Side-chain changes in a nanobody modelled against a Pseudomonas DUF5625 family protein

The target was a DUF5625 family protein from the Pseudomonas syringae group, and the sequence used may represent a single domain of it. The binder was a 118-residue nanobody (VHH). All structures and binding effects described here were model predictions, and experiments might show something different.

Target sequence: MINLTIEDDDSYAVQLDYPYVEGDSSGRKKIWVAAGGDVQKASGHWEATGAPFDIETIVLDAQSGVEIHHSSVAHPKLTSWGSGALRAEVSRLRLKEGNYKVLVRRIGSAGDLVGVKVNVSVVKAYHGK

Starting nanobody sequence: QVQLVESGGGLVQAGGSLRLSCAASRSVSNIEIMGWYRQAPGKQRELVADIDSDGKTFYADSVKGRFTIARDNAKNTAYLQMNSLKPEDTAVYYCNAVIYRRSFRPLWGQGTQVTVSS

Folding the sequences together gives this model.
Amino acid sequence: MINLTIEDDDSYAVQLDYPYVEGDSSGRKKIWVAAGGDVQKASGHWEATGAPFDIETIVLDAQSGVEIHHSSVAHPKLTSWGSGALRAEVSRLRLKEGNYKVLVRRIGSAGDLVGVKVNVSVVKAYHGK
Amino acid sequence: QVQLVESGGGLVQAGGSLRLSCAASRSVSNIEIMGWYRQAPGKQRELVADIDSDGKTFYADSVKGRFTIARDNAKNTAYLQMNSLKPEDTAVYYCNAVIYRRSFRPLWGQGTQVTVSS
Repeated sequence: MINLTIEDDDSYAVQLDYPYVEGDSSGRKKIWVAAGGDVQKASGHWEATGAPFDIETIVLDAQSGVEIHHSSVAHPKLTSWGSGALRAEVSRLRLKEGNYKVLVRRIGSAGDLVGVKVNVSVVKAYHGK
Repeated sequence: QVQLVESGGGLVQAGGSLRLSCAASRSVSNIEIMGWYRQAPGKQRELVADIDSDGKTFYADSVKGRFTIARDNAKNTAYLQMNSLKPEDTAVYYCNAVIYRRSFRPLWGQGTQVTVSS
């Protein structure tokens, strides 16, 4: 569960973070494959399968406890990477200035992500992303 | 159907103490968060305190140092110890929980009156 403070009305993304050690290219590649990152198929095309699980997200107004957002995504795909983490967006929503509770649940097996640390973060969403 | 069963409210003099309890009506393995909100006449409902499945707590500034929330996961029960009560703590206290059972499900208790006389 994340206690979230929003200072600007905007669009926000809820994402999974898969941290890796900077410079550990073998470890990073292992996580990339386990999270279903892009691989080149025999046809020559690149394709991403996503994580072996689904993700459910609920967002509550922290003051009132009222549900404001509830969503799920199947096999979340990697959407960004760098600075010591691979990242998968699992939900996107507009938030007004205020305080919120964010809960995220994995549905299904971790697969090859067993033993991989997974964090949740909330960031501003930008056009084109 | 899971319900939240509340107890422990009542009338107390300023400076006194009360302990609120909130239990799930049957065993639920996935209670993500439990806590209390309160609503005084003419005011909006506000968070008082909550506790997550790892035991991490949050308190509203108005109750910090006076109220303590605790959780017994084996009993699916949360407790709110309210010490040094003030007349401004007078409100209906609502237990709230978010469980996971096929999906996230917020649950609300019926509310219990807490009245602090001056």

Residues were numbered sequentially along each chain, not by an antibody numbering scheme. The site lay mainly on the target's strands, around E56 to L60, G65 to H70 and K101 to R105, with loop contributions from M1 and A62 to S64. It combined the hydrophobic side chains of I58, L60 and L103 with the charged ones of E56, K101 and R105. The nanobody approached it with all three complementarity-determining regions (CDRs) and part of its framework. Each candidate carried one change and was compared with the current lead, initially the starting design.

1. The F104D change seemed to hurt predicted binding severely. In the current lead, F104 of the binder's CDR3 packed against target E56, T57, I58, L103, V104 and R105, and its backbone formed a hydrogen bond with E56. With aspartate there, no reliable binding pose was found. The likely cost was the loss of a broad nonpolar surface, perhaps compounded by a negative charge close to target E56. F104 was kept.

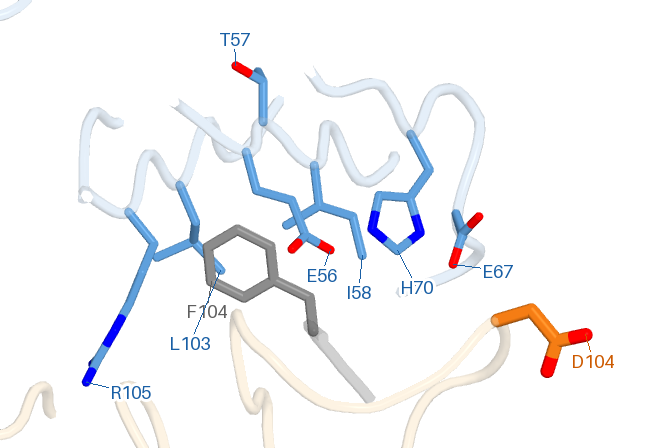
F104D laid onto the earlier design's pose near target E56, I58, L103 and R105, with the old side chain in gray, the new one in orange and target residues in blue. Only one of the repeated predictions is pictured each time, with dashes for its possible hydrogen bonds; the description keeps to bonds found in a majority of the models.

2. The predicted binding verdict for S103T in the binder was steady. The CDR3 serine only grazed target E56 and H70, whereas threonine formed hydrogen bonds with both, and binder E32 gained packing against target L103. The new bonds brought no evident benefit, possibly because polar groups at an interface edge can bond to water about as well as to each other. The change was not carried forward.

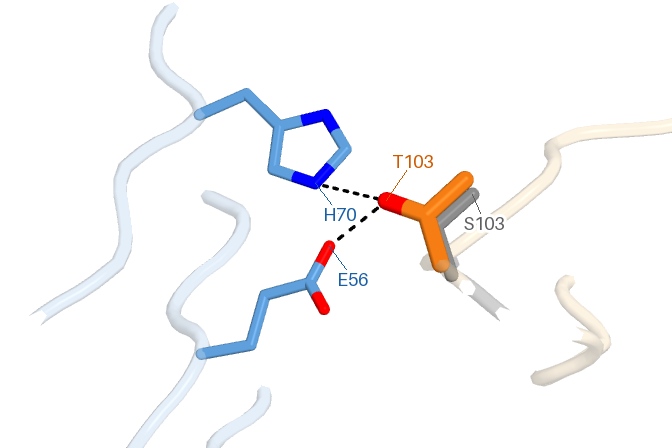
S103T with target E56 and H70.

3. Modelled binding with I33W was about the same. In CDR1, isoleucine packed against target M1, and the larger tryptophan reached K101 as well. Binder D52 gained contact with M1, and the framework contacts shifted. Binder Y37 exchanged its packing on Q63 and its hydrogen bond to K101 for hydrogen bonds to the backbone of target A62 and G65, while binder L47 lost its backbone pairing with Q63. The gains and losses may have cancelled, and I33 was retained.

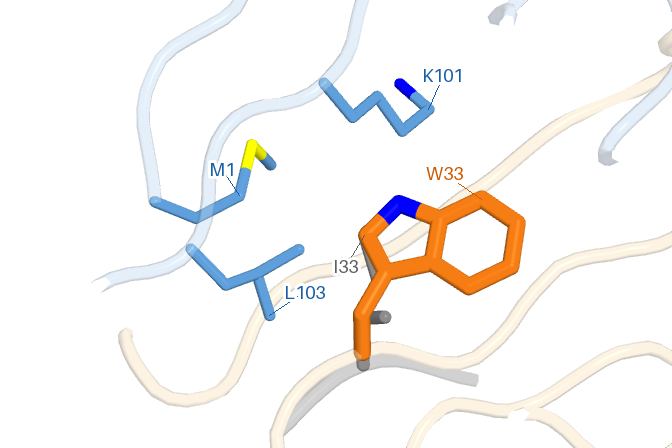
I33W with target M1, K101 and L103.

4. P106R in the binder was expected to lower affinity for the target sharply. The CDR3 proline rested against target I58, but the arginine candidate could not be placed on the target with confidence. A long, charged side chain was probably a poor match for the hydrophobic surface around I58 and L60, where it would have to shed water. The current lead was unchanged.

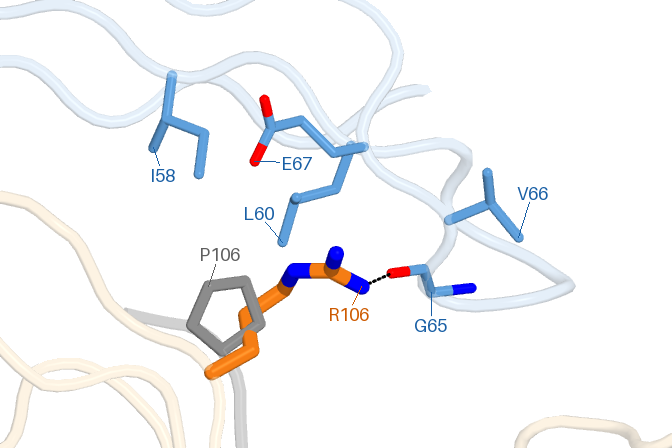
P106R with target I58, L60, G65, V66 and E67.

5. The F104Y change seemed to do great harm to computed binding. Tyrosine differs from phenylalanine only by a hydroxyl group, yet the pose in which the ring lay against target I58, L103 and their neighbours was no longer dependably recovered. Aromatic character alone was therefore insufficient. Together with F104D, this suggested a snug, nonpolar site with little room or bonding opportunity for an added polar group. The candidate was set aside.

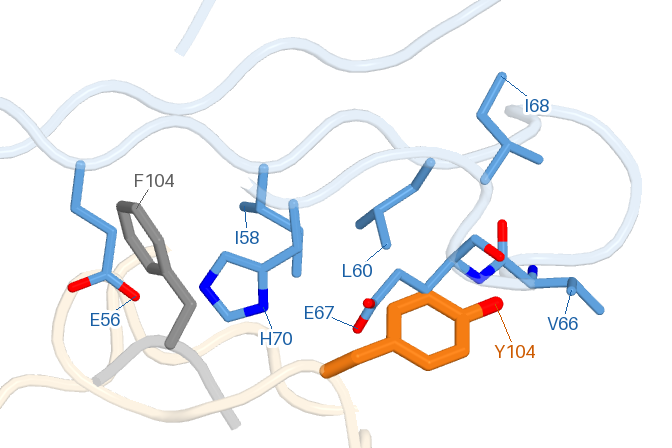
F104Y laid onto the earlier design's pose near target E56, I58, L60, E67 and H70.

6. For D50Y in the binder, the predicted verdict was much worse binding. D50, in CDR2, formed a salt bridge with target K101, and its replacement left no convincing model of the complex. Tyrosine removed the negative charge opposite the lysine and added a bulky ring. Either could have been responsible, and this candidate did not separate the two. D50 was kept.

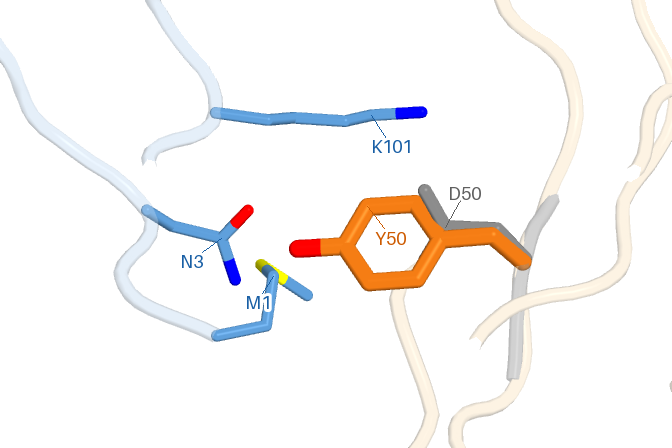
D50Y laid onto the earlier design's pose near target M1, N3 and K101.

7. Predicted binding with Y100L worsened greatly. The CDR3 tyrosine donated a hydrogen bond to target E56 and packed against E56, R105 and I107, of which leucine retained only the contact with R105. In the binder's CDR1, N30 lost its hydrogen bond and packing with R105, and E32 lost its salt bridge to the same arginine. New packing of binder E32 and I33 on target L103, and a hydrogen bond from the backbone of binder R102 to R105, evidently did not compensate for whatever the leucine cost. The change was not adopted.

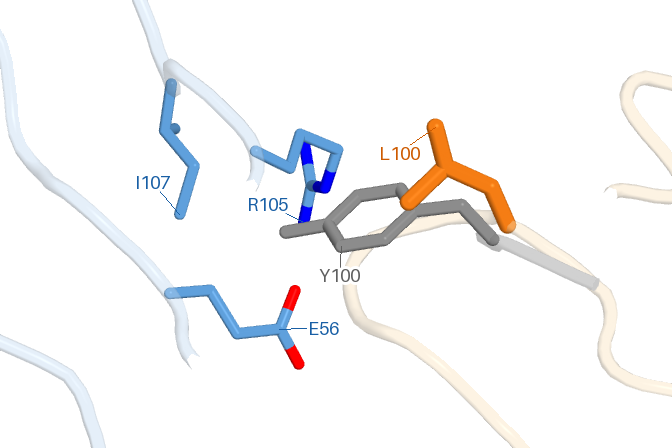
Y100L with target E56, R105 and I107.

8. Y100A in the binder was expected to lower affinity for the target, plainly but less than leucine had. Alanine likewise touched only target R105. Binder N30 and E32 again lost their interactions with that arginine, and the R102 backbone again bonded to it. Because the smaller side chain fared less badly, lost bulk could not by itself explain both results, and leucine may also have fitted the space awkwardly. The current lead stayed as it was.

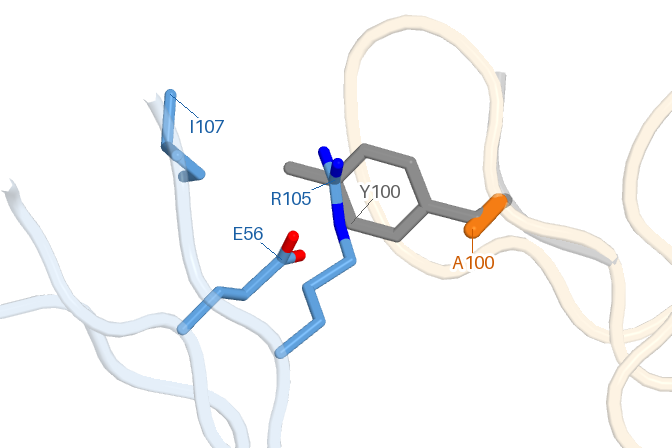
Y100A with target E56, R105 and I107.

9. The N30W change seemed to do nothing appreciable to predicted binding. The CDR1 asparagine packed against target R105 and formed a hydrogen bond with it, while tryptophan made only glancing contact. This implied that the N30 interaction was dispensable, and that its loss alone was unlikely to account for the Y100L and Y100A results. The change was not carried forward.

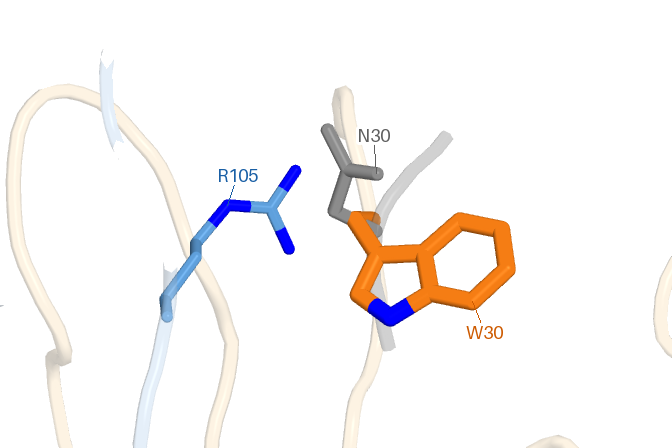
N30W with target R105.

10. The modelled binding verdict for P106L in the binder was an improvement. Proline had packed against target I58, and leucine instead reached L60 and E67. Binder E32 and I33 gained packing on target L103, while binder V98 lost it. A longer nonpolar side chain plausibly suited L60 and the aliphatic part of E67, offering reach without the charge that arginine had brought to this position. The P106L candidate became the current lead.

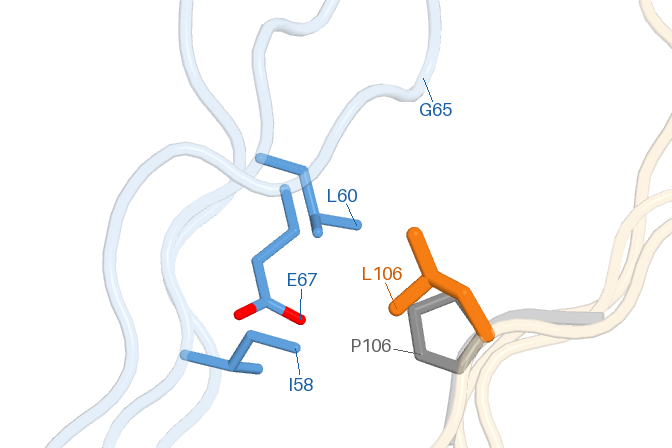
P106L with target I58, L60, G65 and E67.

11. Computed binding with S29F held. Neither serine nor phenylalanine at this CDR1 position made lasting contact with the target, so the added ring had no partner to pack against. Binder Y100 lost its contact with target I107, without apparent consequence. The current lead kept S29.

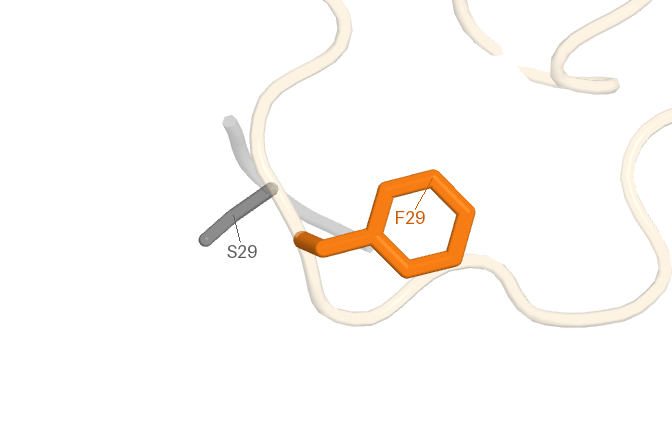
S29F, with no target residue close enough to be drawn.

12. S103R in the binder was expected to leave affinity for the target essentially intact. Where serine had only brushed target E56 and H70, arginine formed a hydrogen bond with H70, but no salt bridge with E56. As with threonine, additional hydrogen bonding from this position gave no clear return, consistent with a tolerant site at the rim of the interface. The change was not adopted.

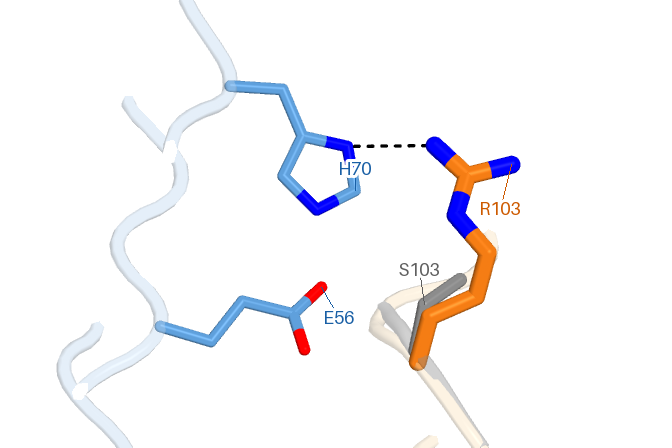
S103R with target E56 and H70.

13. The V98D change seemed to weaken predicted binding drastically. In the current lead, this CDR3 valine made only light contact with target L60 and L103, yet the aspartate candidate had no well-supported pose. A carboxylate enclosed beside these leucines would probably pay a heavy price for losing its water, although an effect on the shape of CDR3 was also possible. Light contact thus did not mean that a position was free to vary. V98 was retained.

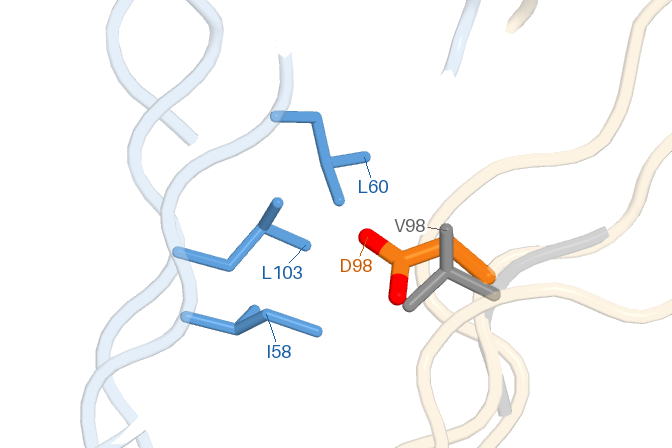
V98D laid onto the earlier design's pose near target I58, L60 and L103.

14. For F104V in the binder, the computed verdict was far worse binding. Valine preserved nonpolar character but was presumably too short to span the target surface from E56 and I58 across to L103 and R105, and no trustworthy pose emerged. With aspartate and tyrosine also disfavored, the site appeared to require both the size and the nonpolar ring of phenylalanine. The current lead was unchanged.

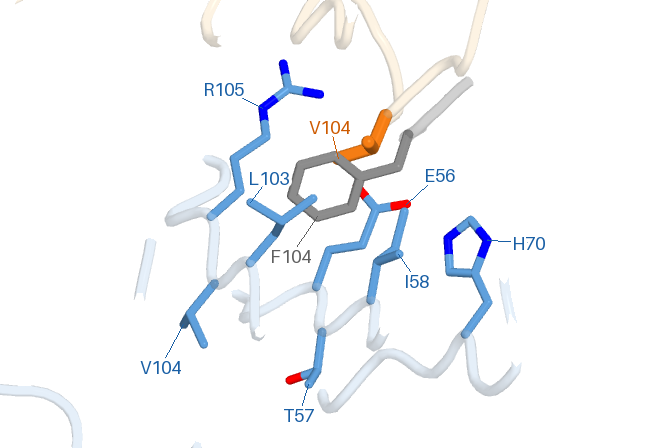
F104V with target E56, T57, I58, L103, V104 and R105.

15. Predicted binding with Y100V improved. Valine gave up the tyrosine's hydrogen bond to target E56 and its packing on E56 and I107, keeping only R105. The backbone of binder R102 gained a hydrogen bond to R105, binder E32 lost its salt bridge there, and binder I33 lost contact with target L103. These contacts resembled those seen with leucine and alanine and did not explain the opposite outcome. Valine's β-branching may have favored a suitable CDR3 conformation, but only valine was tested alongside L106, so the background may also have mattered. This candidate, carrying P106L and Y100V, became the current lead.

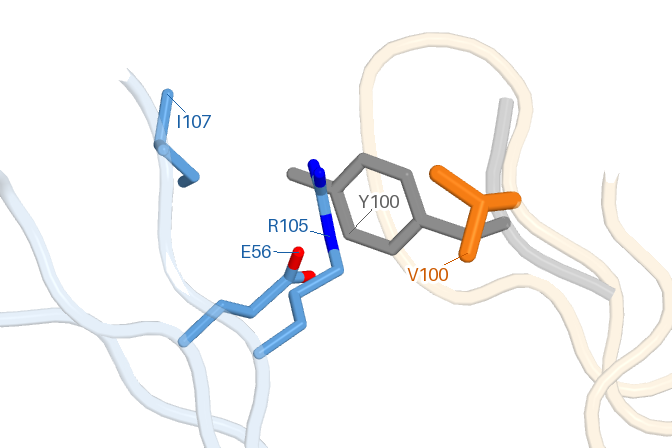
Y100V with target E56, R105 and I107.

16. F58D in the binder was expected to raise affinity for the target. The CDR2 phenylalanine had no persistent target contact, whereas aspartate formed a salt bridge with target K101, joining binder D50 at that lysine. Binder Y37 lost its hydrogen bond to K101, while binder D52 and V98 gained packing on target M1 and L60, respectively. The benefit probably came from replacing an unengaged ring with a charge complementary to the lysine. The change was carried forward.

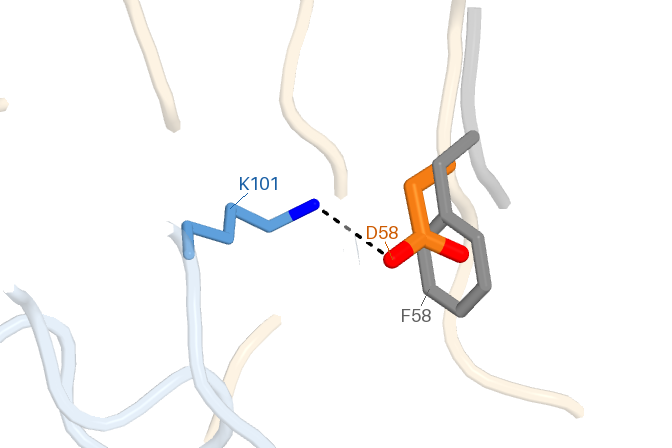
F58D with target K101.

The best design overall combined F58D, Y100V and P106L. Its predicted binding was far better than that of the starting nanobody, and its interface was modelled with confidence.

Final nanobody sequence: QVQLVESGGGLVQAGGSLRLSCAASRSVSNIEIMGWYRQAPGKQRELVADIDSDGKTDYADSVKGRFTIARDNAKNTAYLQMNSLKPEDTAVYYCNAVIVRRSFRLLWGQGTQVTVSS

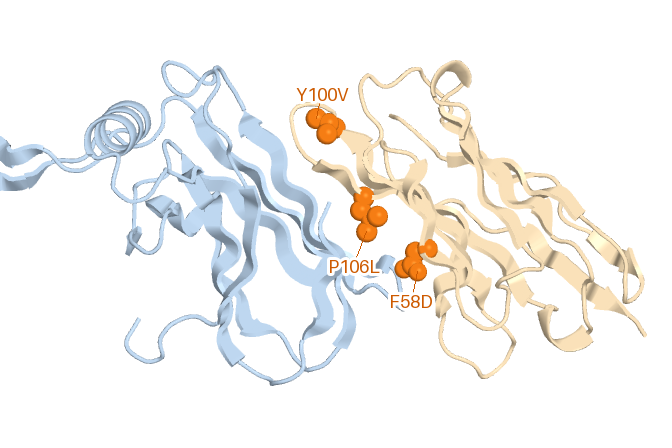
The whole final complex, with the target in pale blue, the binder in pale orange and the side chains that differ from the start as orange spheres.

Taken together, the predictions favored a nonpolar CDR3 face against the target's strands, with acidic CDR2 residues beside it. Binder position 104 called for phenylalanine over target I58, L103 and their neighbours, with its backbone bonded to E56. Nonpolar side chains were preferred nearby, namely valine at 98 against target L60 and leucine at 106 against E67. At 100, next to target R105, valine was favored, at least in the presence of L106. Aspartates at binder 50 and 58 suited target K101. Framework Y37, L47 and W108 lay against the target's Q63 to G65 segment in the final model, but were never varied.

The predictions argued against aspartate at binder 98, arginine at 106, tyrosine at 50 and every tested replacement of F104, as well as leucine or alanine at 100 in the starting background. Larger side chains at 29, 30 and 33 and extra hydrogen bonds from 103 were tolerated but offered no predicted gain.